Client: The target is the DnaA N-terminal domain-containing protein from Calidifontibacillus erzurumensis.

Target: MEKTNAKKAGTCVLYSIQKGAIDSKELQQLWTKVQNHLENQLSKQSYETWVKPTELLEINHFKRETIIAVPNEFAQDWLQSRYTKIFKEALYNVTNCCFRVIFVERKEAES

Starting minibinder: SNNLSEAEKSAIWQILIQEAQGIYKALKAIRRSGDTSPAARRRIKALKRDAKIVRKALHKLAKIKDSEQIAIFAQNFMDVVRQQ

This is the structural model for those sequences.
């Protein structure tokens, strides 16, 4: 049975209670809301280059951290330098919680 | 860095040009307005910090693309920013 009681408004506690039960659909739904918020604030090209390729890998209420996958090292450096604040503000807008944002490069395994 | 596609490099190049042009236009607008208020001075300082970030990204892209064109653009951009 999929979890139906994730609540949007006003309590970081909901994510803490559901830490071990948050499924990929709920992470994806949360991230879509964050991305939509950012899309409204950025040019189309900036959104498509820096935000659209991102994926929320983990949200940790206890540490107040989000881990965000990015497509390459250049994007990792750029987002850390220029987009940390706007991502934190978007997360606050959606979750009502202040999170640190950690950008990690999505790497493919080499044979 | 070494895993950027040609399409990614091109999109990043265009974005960095637009970012640099936006910073220059914003600095020029404040200069033309004659606004010397504390808020304007804080805005100028923030724009110059943003310019340094964009310059670093341009130099990184210039090395990835092995491109003198991008390196020259970055140098010219910072020269113009320092004049503001």
């Amino acid at each position: 049975m999929e979890k139906t009681n994730a609540k949007k408004a006003g309590t970081c506690v909901l994510y803490s209670i559901q830490k071990g039960a948050i499924d990929s659909k709920e992470l994806q739904q949360l991230w879509t809301k964050v991305q939509n918020h950012l899309e409204n604030q950025l040019s189309k090209q900036s959104y498509e280059t820096w935000v659209k390729p991102t994926e929320l890998l983990e949200i940790n209420h206890f540490k107040r951290e989000t881990i965000i996958a990015v497509p390459n090292e250049f994007a990792q450096d750029w987002l850390q330098s220029r987009y940390t604040k706007i991502f934190k503000e978007a997360l606050y807008n959606v979750t009502n919680c202040c999170f640190r944002v950690i950008f990690v490069e999505r790497k493919e395994a080499e044979s | 860095s070494n895993n950027l596609s040609e399409a990614e490099k091109s999109a990043i190049w265009q974005i960095l040009i637009q970012e640099a042009q936006g910073i220059y236009k914003a600095l020029k607008a404040i200069r033309r307005s004659g606004d010397t208020s504390p808020a304007a001075r804080r805005r100028i300082k923030a724009l110059k910090r943003d310019a340094k970030i964009v310059r670093k990204a341009l130099h990184k892209l210039a090395k990835i693309k092995d491109s003198e064109q991008i390196a020259i653009f970055a140098q010219n951009f910072m020269d113009v920013v320092r004049q503001q």

Consultant: Every structure and outcome here is a computed prediction, not a laboratory measurement.

Client: Binder A11 grazes target Q45 and T49, while binder D50 forms a salt bridge with target R82. Would A11Q/D50Q bind more weakly or more strongly than the start?

Consultant: More weakly, the prediction says. No reliable pose emerges. Losing the charge pair may hurt, but neither change is isolated.

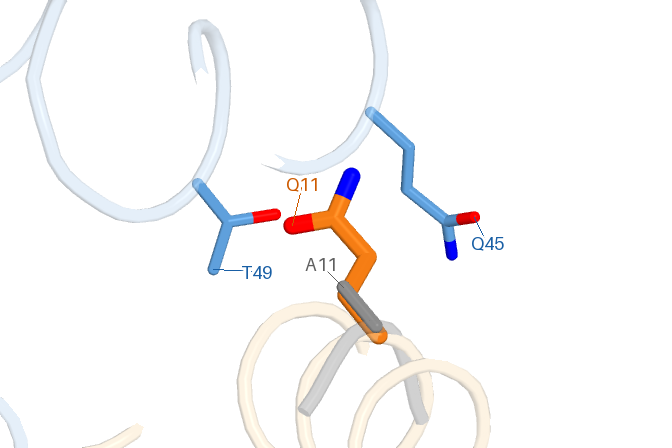
A11Q beside target Q45 and T49, with the old side chain gray, the new orange and target residues blue. Each close-up shows one of several predicted models, with close polar atoms joined by dashes; the description keeps to bonds found in a majority of the models.

Client: Binder E19 lies against target W78 and pairs with target R82. Is E19Q likely to strengthen binding?

Consultant: No, predicted binding weakens, and the pose is uncertain. Glutamine has similar size but no charge, suggesting the salt bridge matters.

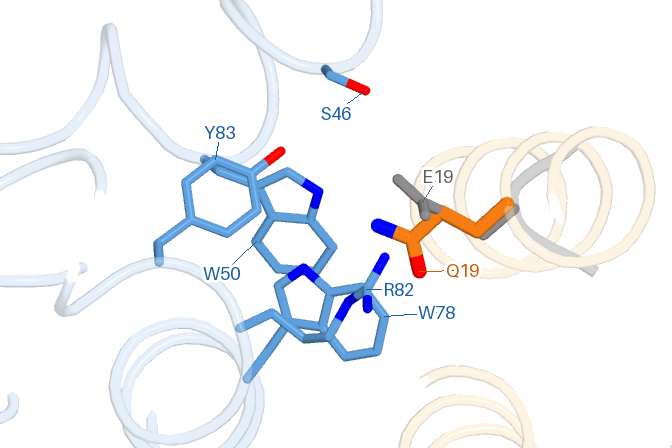
E19Q overlaid on the earlier pose, near target W78, R82 and Y83.

Client: Binder I12 touches target W50 and F74, and binder Q18 hydrogen-bonds to target Q45. Would I12Y/Q18E tighten the grip?

Consultant: Yes, the modelled grip is far stronger, making this the best design so far. Y12 keeps both aromatic contacts, adds target T49 and hydrogen-bonds to target N72, while E18 only brushes Q45. Tyrosine plausibly fills the site better, though the changes share the credit.

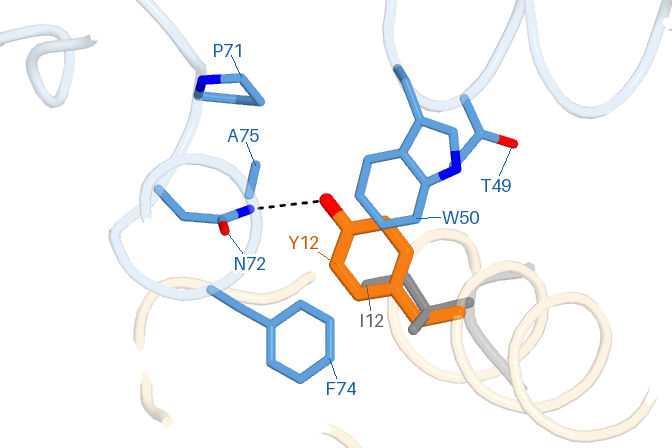
I12Y among target T49, W50, N72 and F74.

Client: Building on that, is E19S/D79E a weaker or stronger partner? Binder E19 meets target W78 and R82; binder D79 has no consistent contact.

Consultant: Far weaker in the prediction, with no dependable pose. Serine probably cannot replace glutamate's reach or charge.

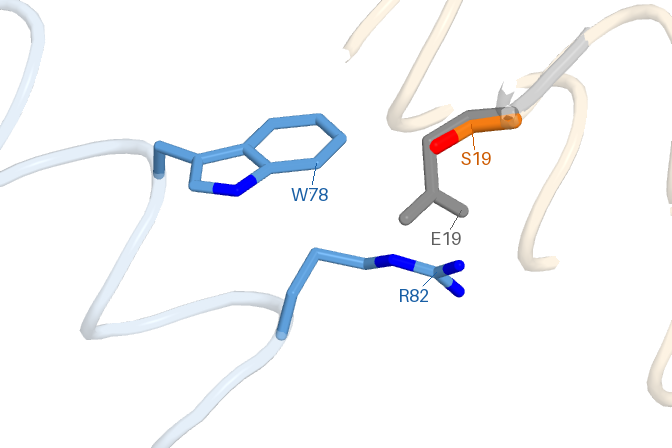
E19S overlaid on the earlier pose, near target W78 and R82.

Client: Binder I15 rests on target Q45, T49 and W50; binder K60 touches target F74 and pairs with target D77. Would I15N/K60Y bind more weakly or more strongly?

Consultant: Much more weakly, as computed. N15 keeps those neighbors and hydrogen-bonds to target S46, T49, W50 and the Q45 backbone. Y60 keeps F74 but loses the salt bridge. The new bonds may not repay that loss and the cost of stripping water from asparagine.

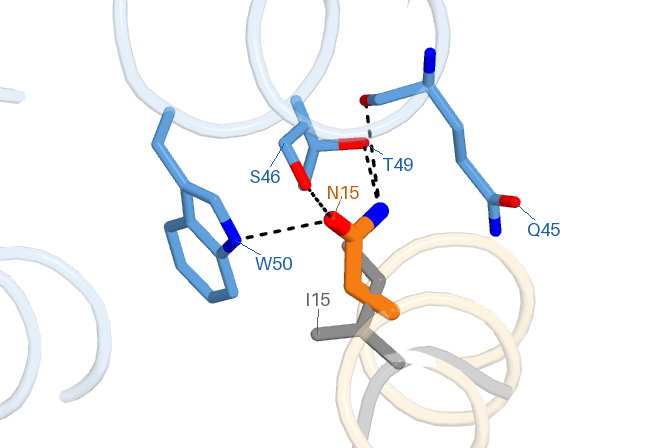
I15N among target Q45, S46, T49 and W50.

Client: Binder D50 and K60 form salt bridges with target R82 and D77, respectively. Is D50E/K60H likely to strengthen binding?

Consultant: No, expected binding drops sharply. E50 scarcely meets R82, and H60 touches target F74 without pairing with D77. Losing both bridges is the likely cause; keeping the negative charge does not preserve the first in this mutant.

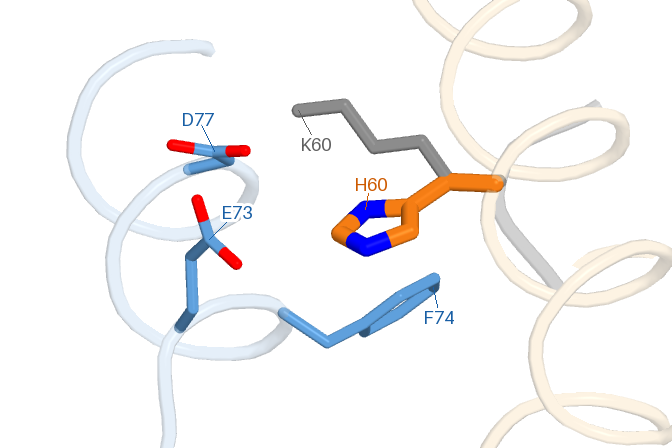
K60H near target E73, F74 and D77.

Client: Would E19S alone, replacing the glutamate against target W78 and R82, tighten the grip?

Consultant: No, the predicted grip is far weaker, with no trustworthy pose. This change is therefore damaging even without D79E.

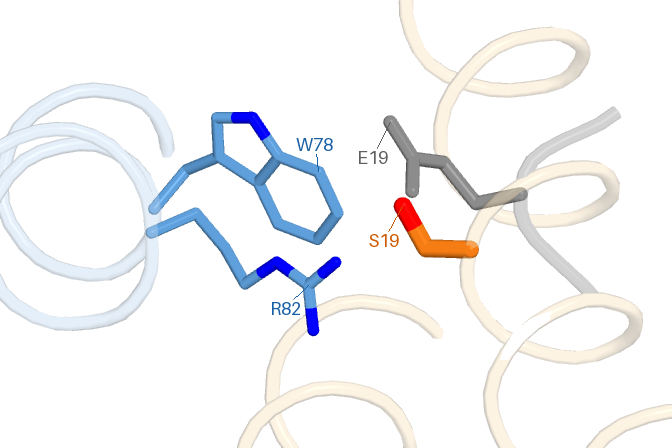
E19S beside target W78 and R82.

Client: Binder Q14 leans on target Q45, and binder E19 on target W78 and R82. Is Q14F/E19L a weaker or stronger partner?

Consultant: Much weaker, as modelled, and its placement is unresolved. Leucine cannot pair with arginine, although the phenylalanine may also contribute.

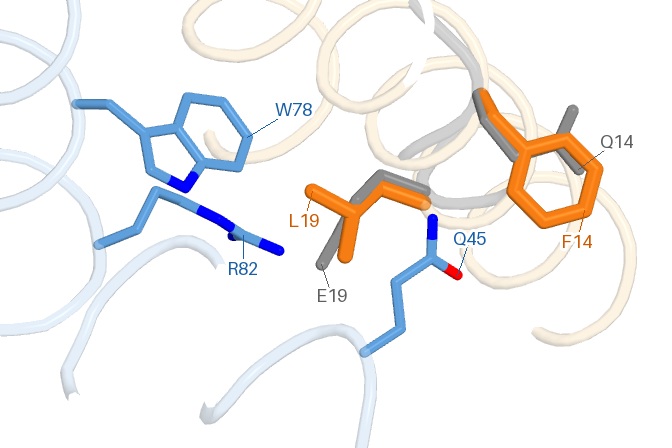
Q14F/E19L overlaid on the earlier pose, near target Q45, W78 and R82.

Client: Binder L16 contacts target W78, and binder I53 contacts target S81 and R82. Would L16W/I53E bind more weakly or more strongly than the best design so far?

Consultant: Far more weakly, by prediction. W16 reaches target W50, F74 and W78, but E53 only skims W78 and S81. The pose shifts, and binder L61 loses F74. Tryptophan's bulk may displace the binder, or glutamate may pack poorly.

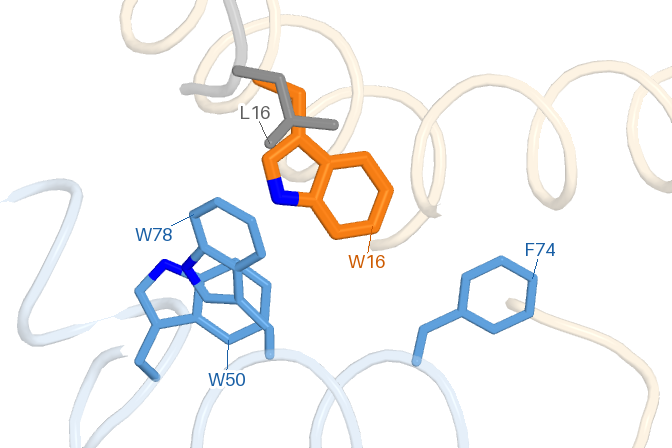
L16W among target W50, F74 and W78.

Client: Binder E19 and I53 both touch target R82, along with target W78 and S81, respectively. Is E19N/I53T likely to strengthen binding?

Consultant: No, computed binding falls steeply, leaving no clear pose. Both side chains shrink and a charge disappears, which probably leaves R82 poorly supported.

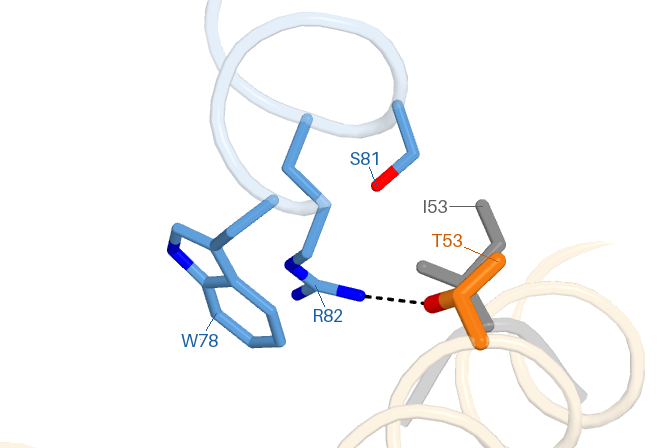
I53T near target W78, S81 and R82.

Client: Binder Y12 contacts target T49, W50, F74 and N72; binder A57 sits against target W78. Would Y12M/A57F tighten the grip?

Consultant: No, it is predicted to loosen greatly. With the pose uncertain, lost tyrosine contacts and crowding by phenylalanine are only possibilities.

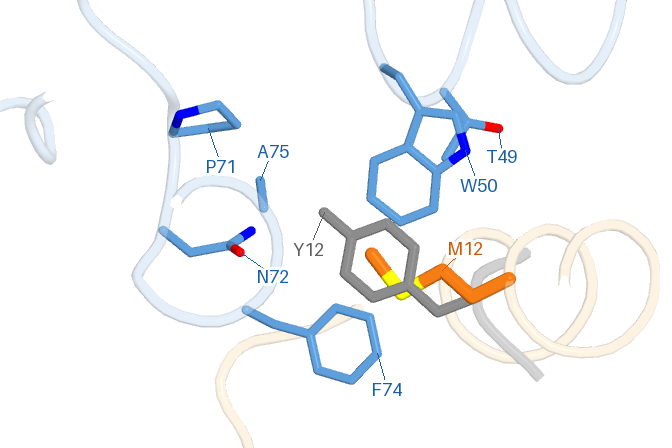
Y12M among target T49, W50, N72 and F74.

Client: With Y12M alone, replacing the tyrosine that makes those contacts, is the mutant a weaker or stronger partner?

Consultant: Far weaker, the prediction suggests, again without a reliable pose. Flexible methionine lacks the ring and hydroxyl that seem to suit this site.

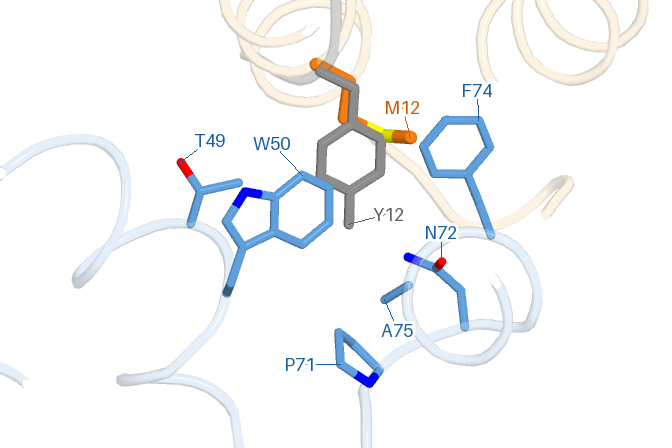
Y12M overlaid on the earlier pose, near target T49, W50, N72 and F74.

Client: Binder L16 and E19 both touch target W78, and E19 pairs with target R82. Would L16W/E19K bind more weakly or more strongly?

Consultant: Much more weakly, as modelled, with no settled placement. Lysine may repel R82, and tryptophan may add crowding.

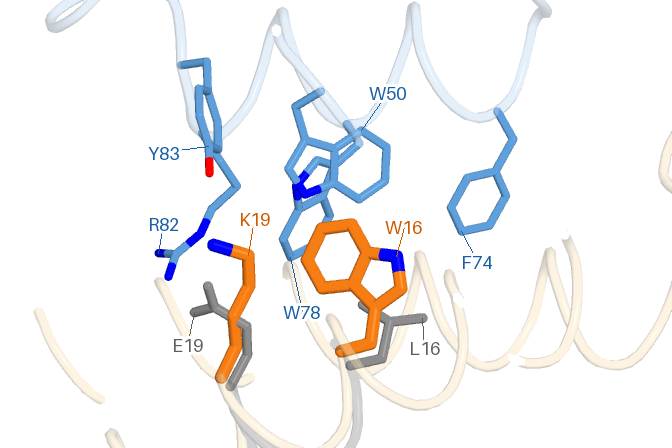
L16W/E19K overlaid on the earlier pose, near target W50, F74, W78 and R82.

Client: Binder I15 lies against target Q45, T49 and W50. Is I15A likely to strengthen binding?

Consultant: Yes, predicted binding improves, and this becomes the best design so far. A15 keeps T49 and W50, the binder's A11 backbone gains a hydrogen bond to Q45, and binder L16 now reaches target W50 and F74. A small, nonpolar, helix-friendly residue may let the helix settle closer.

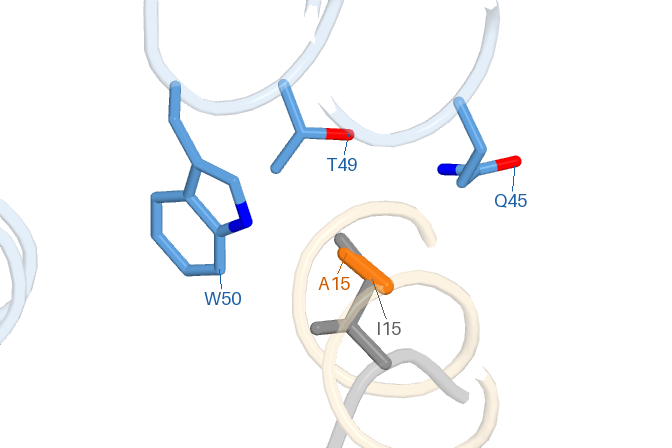
I15A beside target Q45, T49 and W50.

Client: From there, would Y12H/V54P tighten the grip? Binder Y12 meets target T49, W50, F74 and N72, and binder V54 meets target W78.

Consultant: No, the computed grip is far weaker, and the pose is unresolved. Histidine may fall short of N72, and proline may distort the second helix; their effects are not separated.

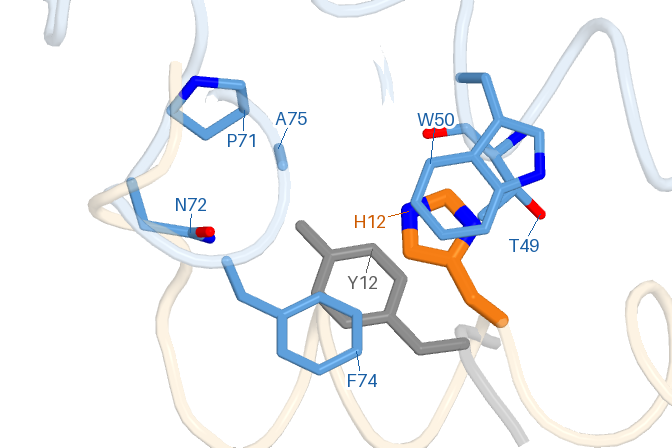
Y12H overlaid on the earlier pose, near target T49, W50, N72 and F74.

Client: Binder E19 now hydrogen-bonds to target Y83, besides contacting target W78 and R82. Is E19L a weaker or stronger partner?

Consultant: Far weaker, by prediction. L19 keeps W78 but loses both polar links, and binder L16 and I64 lose target F74. Glutamate appears to anchor the surrounding packing.

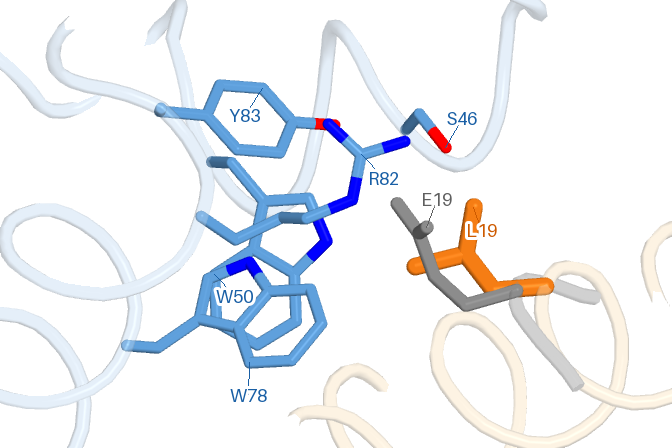
E19L near target W78, R82 and Y83.

Client: Which design is best overall?

Consultant: The I12Y/I15A/Q18E mutant, predicted to bind far better than the start: SNNLSEAEKSAYWQALIEEAQGIYKALKAIRRSGDTSPAARRRIKALKRDAKIVRKALHKLAKIKDSEQIAIFAQNFMDVVRQQ

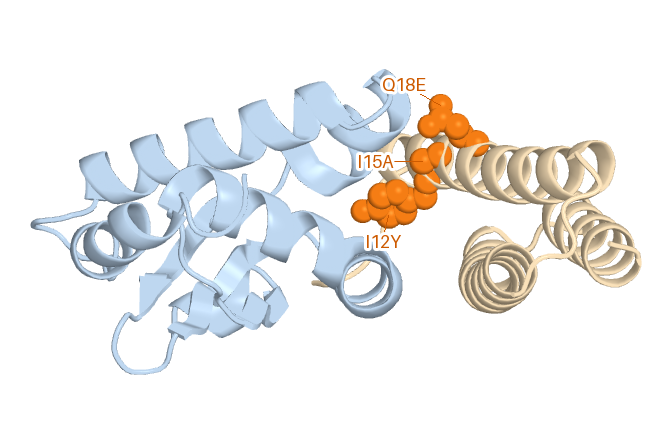
The final complex, with the target pale blue, the binder pale orange and changed side chains as orange spheres.

Client: What does this target want from a binder?

Consultant: The predictions favor nonpolar packing over target W50, F74 and W78, edged by polar anchors. On the binder's first helix, they favor tyrosine at 12 to reach target N72, small alanine at 15 and leucine at 16. On its second helix, I53, V54 and A57 cover target W78, while L61 and I64 cover target F74.

The best-supported anchor is binder E19, paired with target R82: every mutant replacing it fares worse. Binder D50 and K60 pair with target R82 and D77, and binder E18 hydrogen-bonds to target S43 and S46, though none of these three is changed alone.

The predictions argue against removing the charge at binder position 19 or swapping Y12 for methionine. More tentatively, since these come from paired changes, they disfavor extra bulk at 16 or 57, polar residues at 15 or 53, and proline at 54.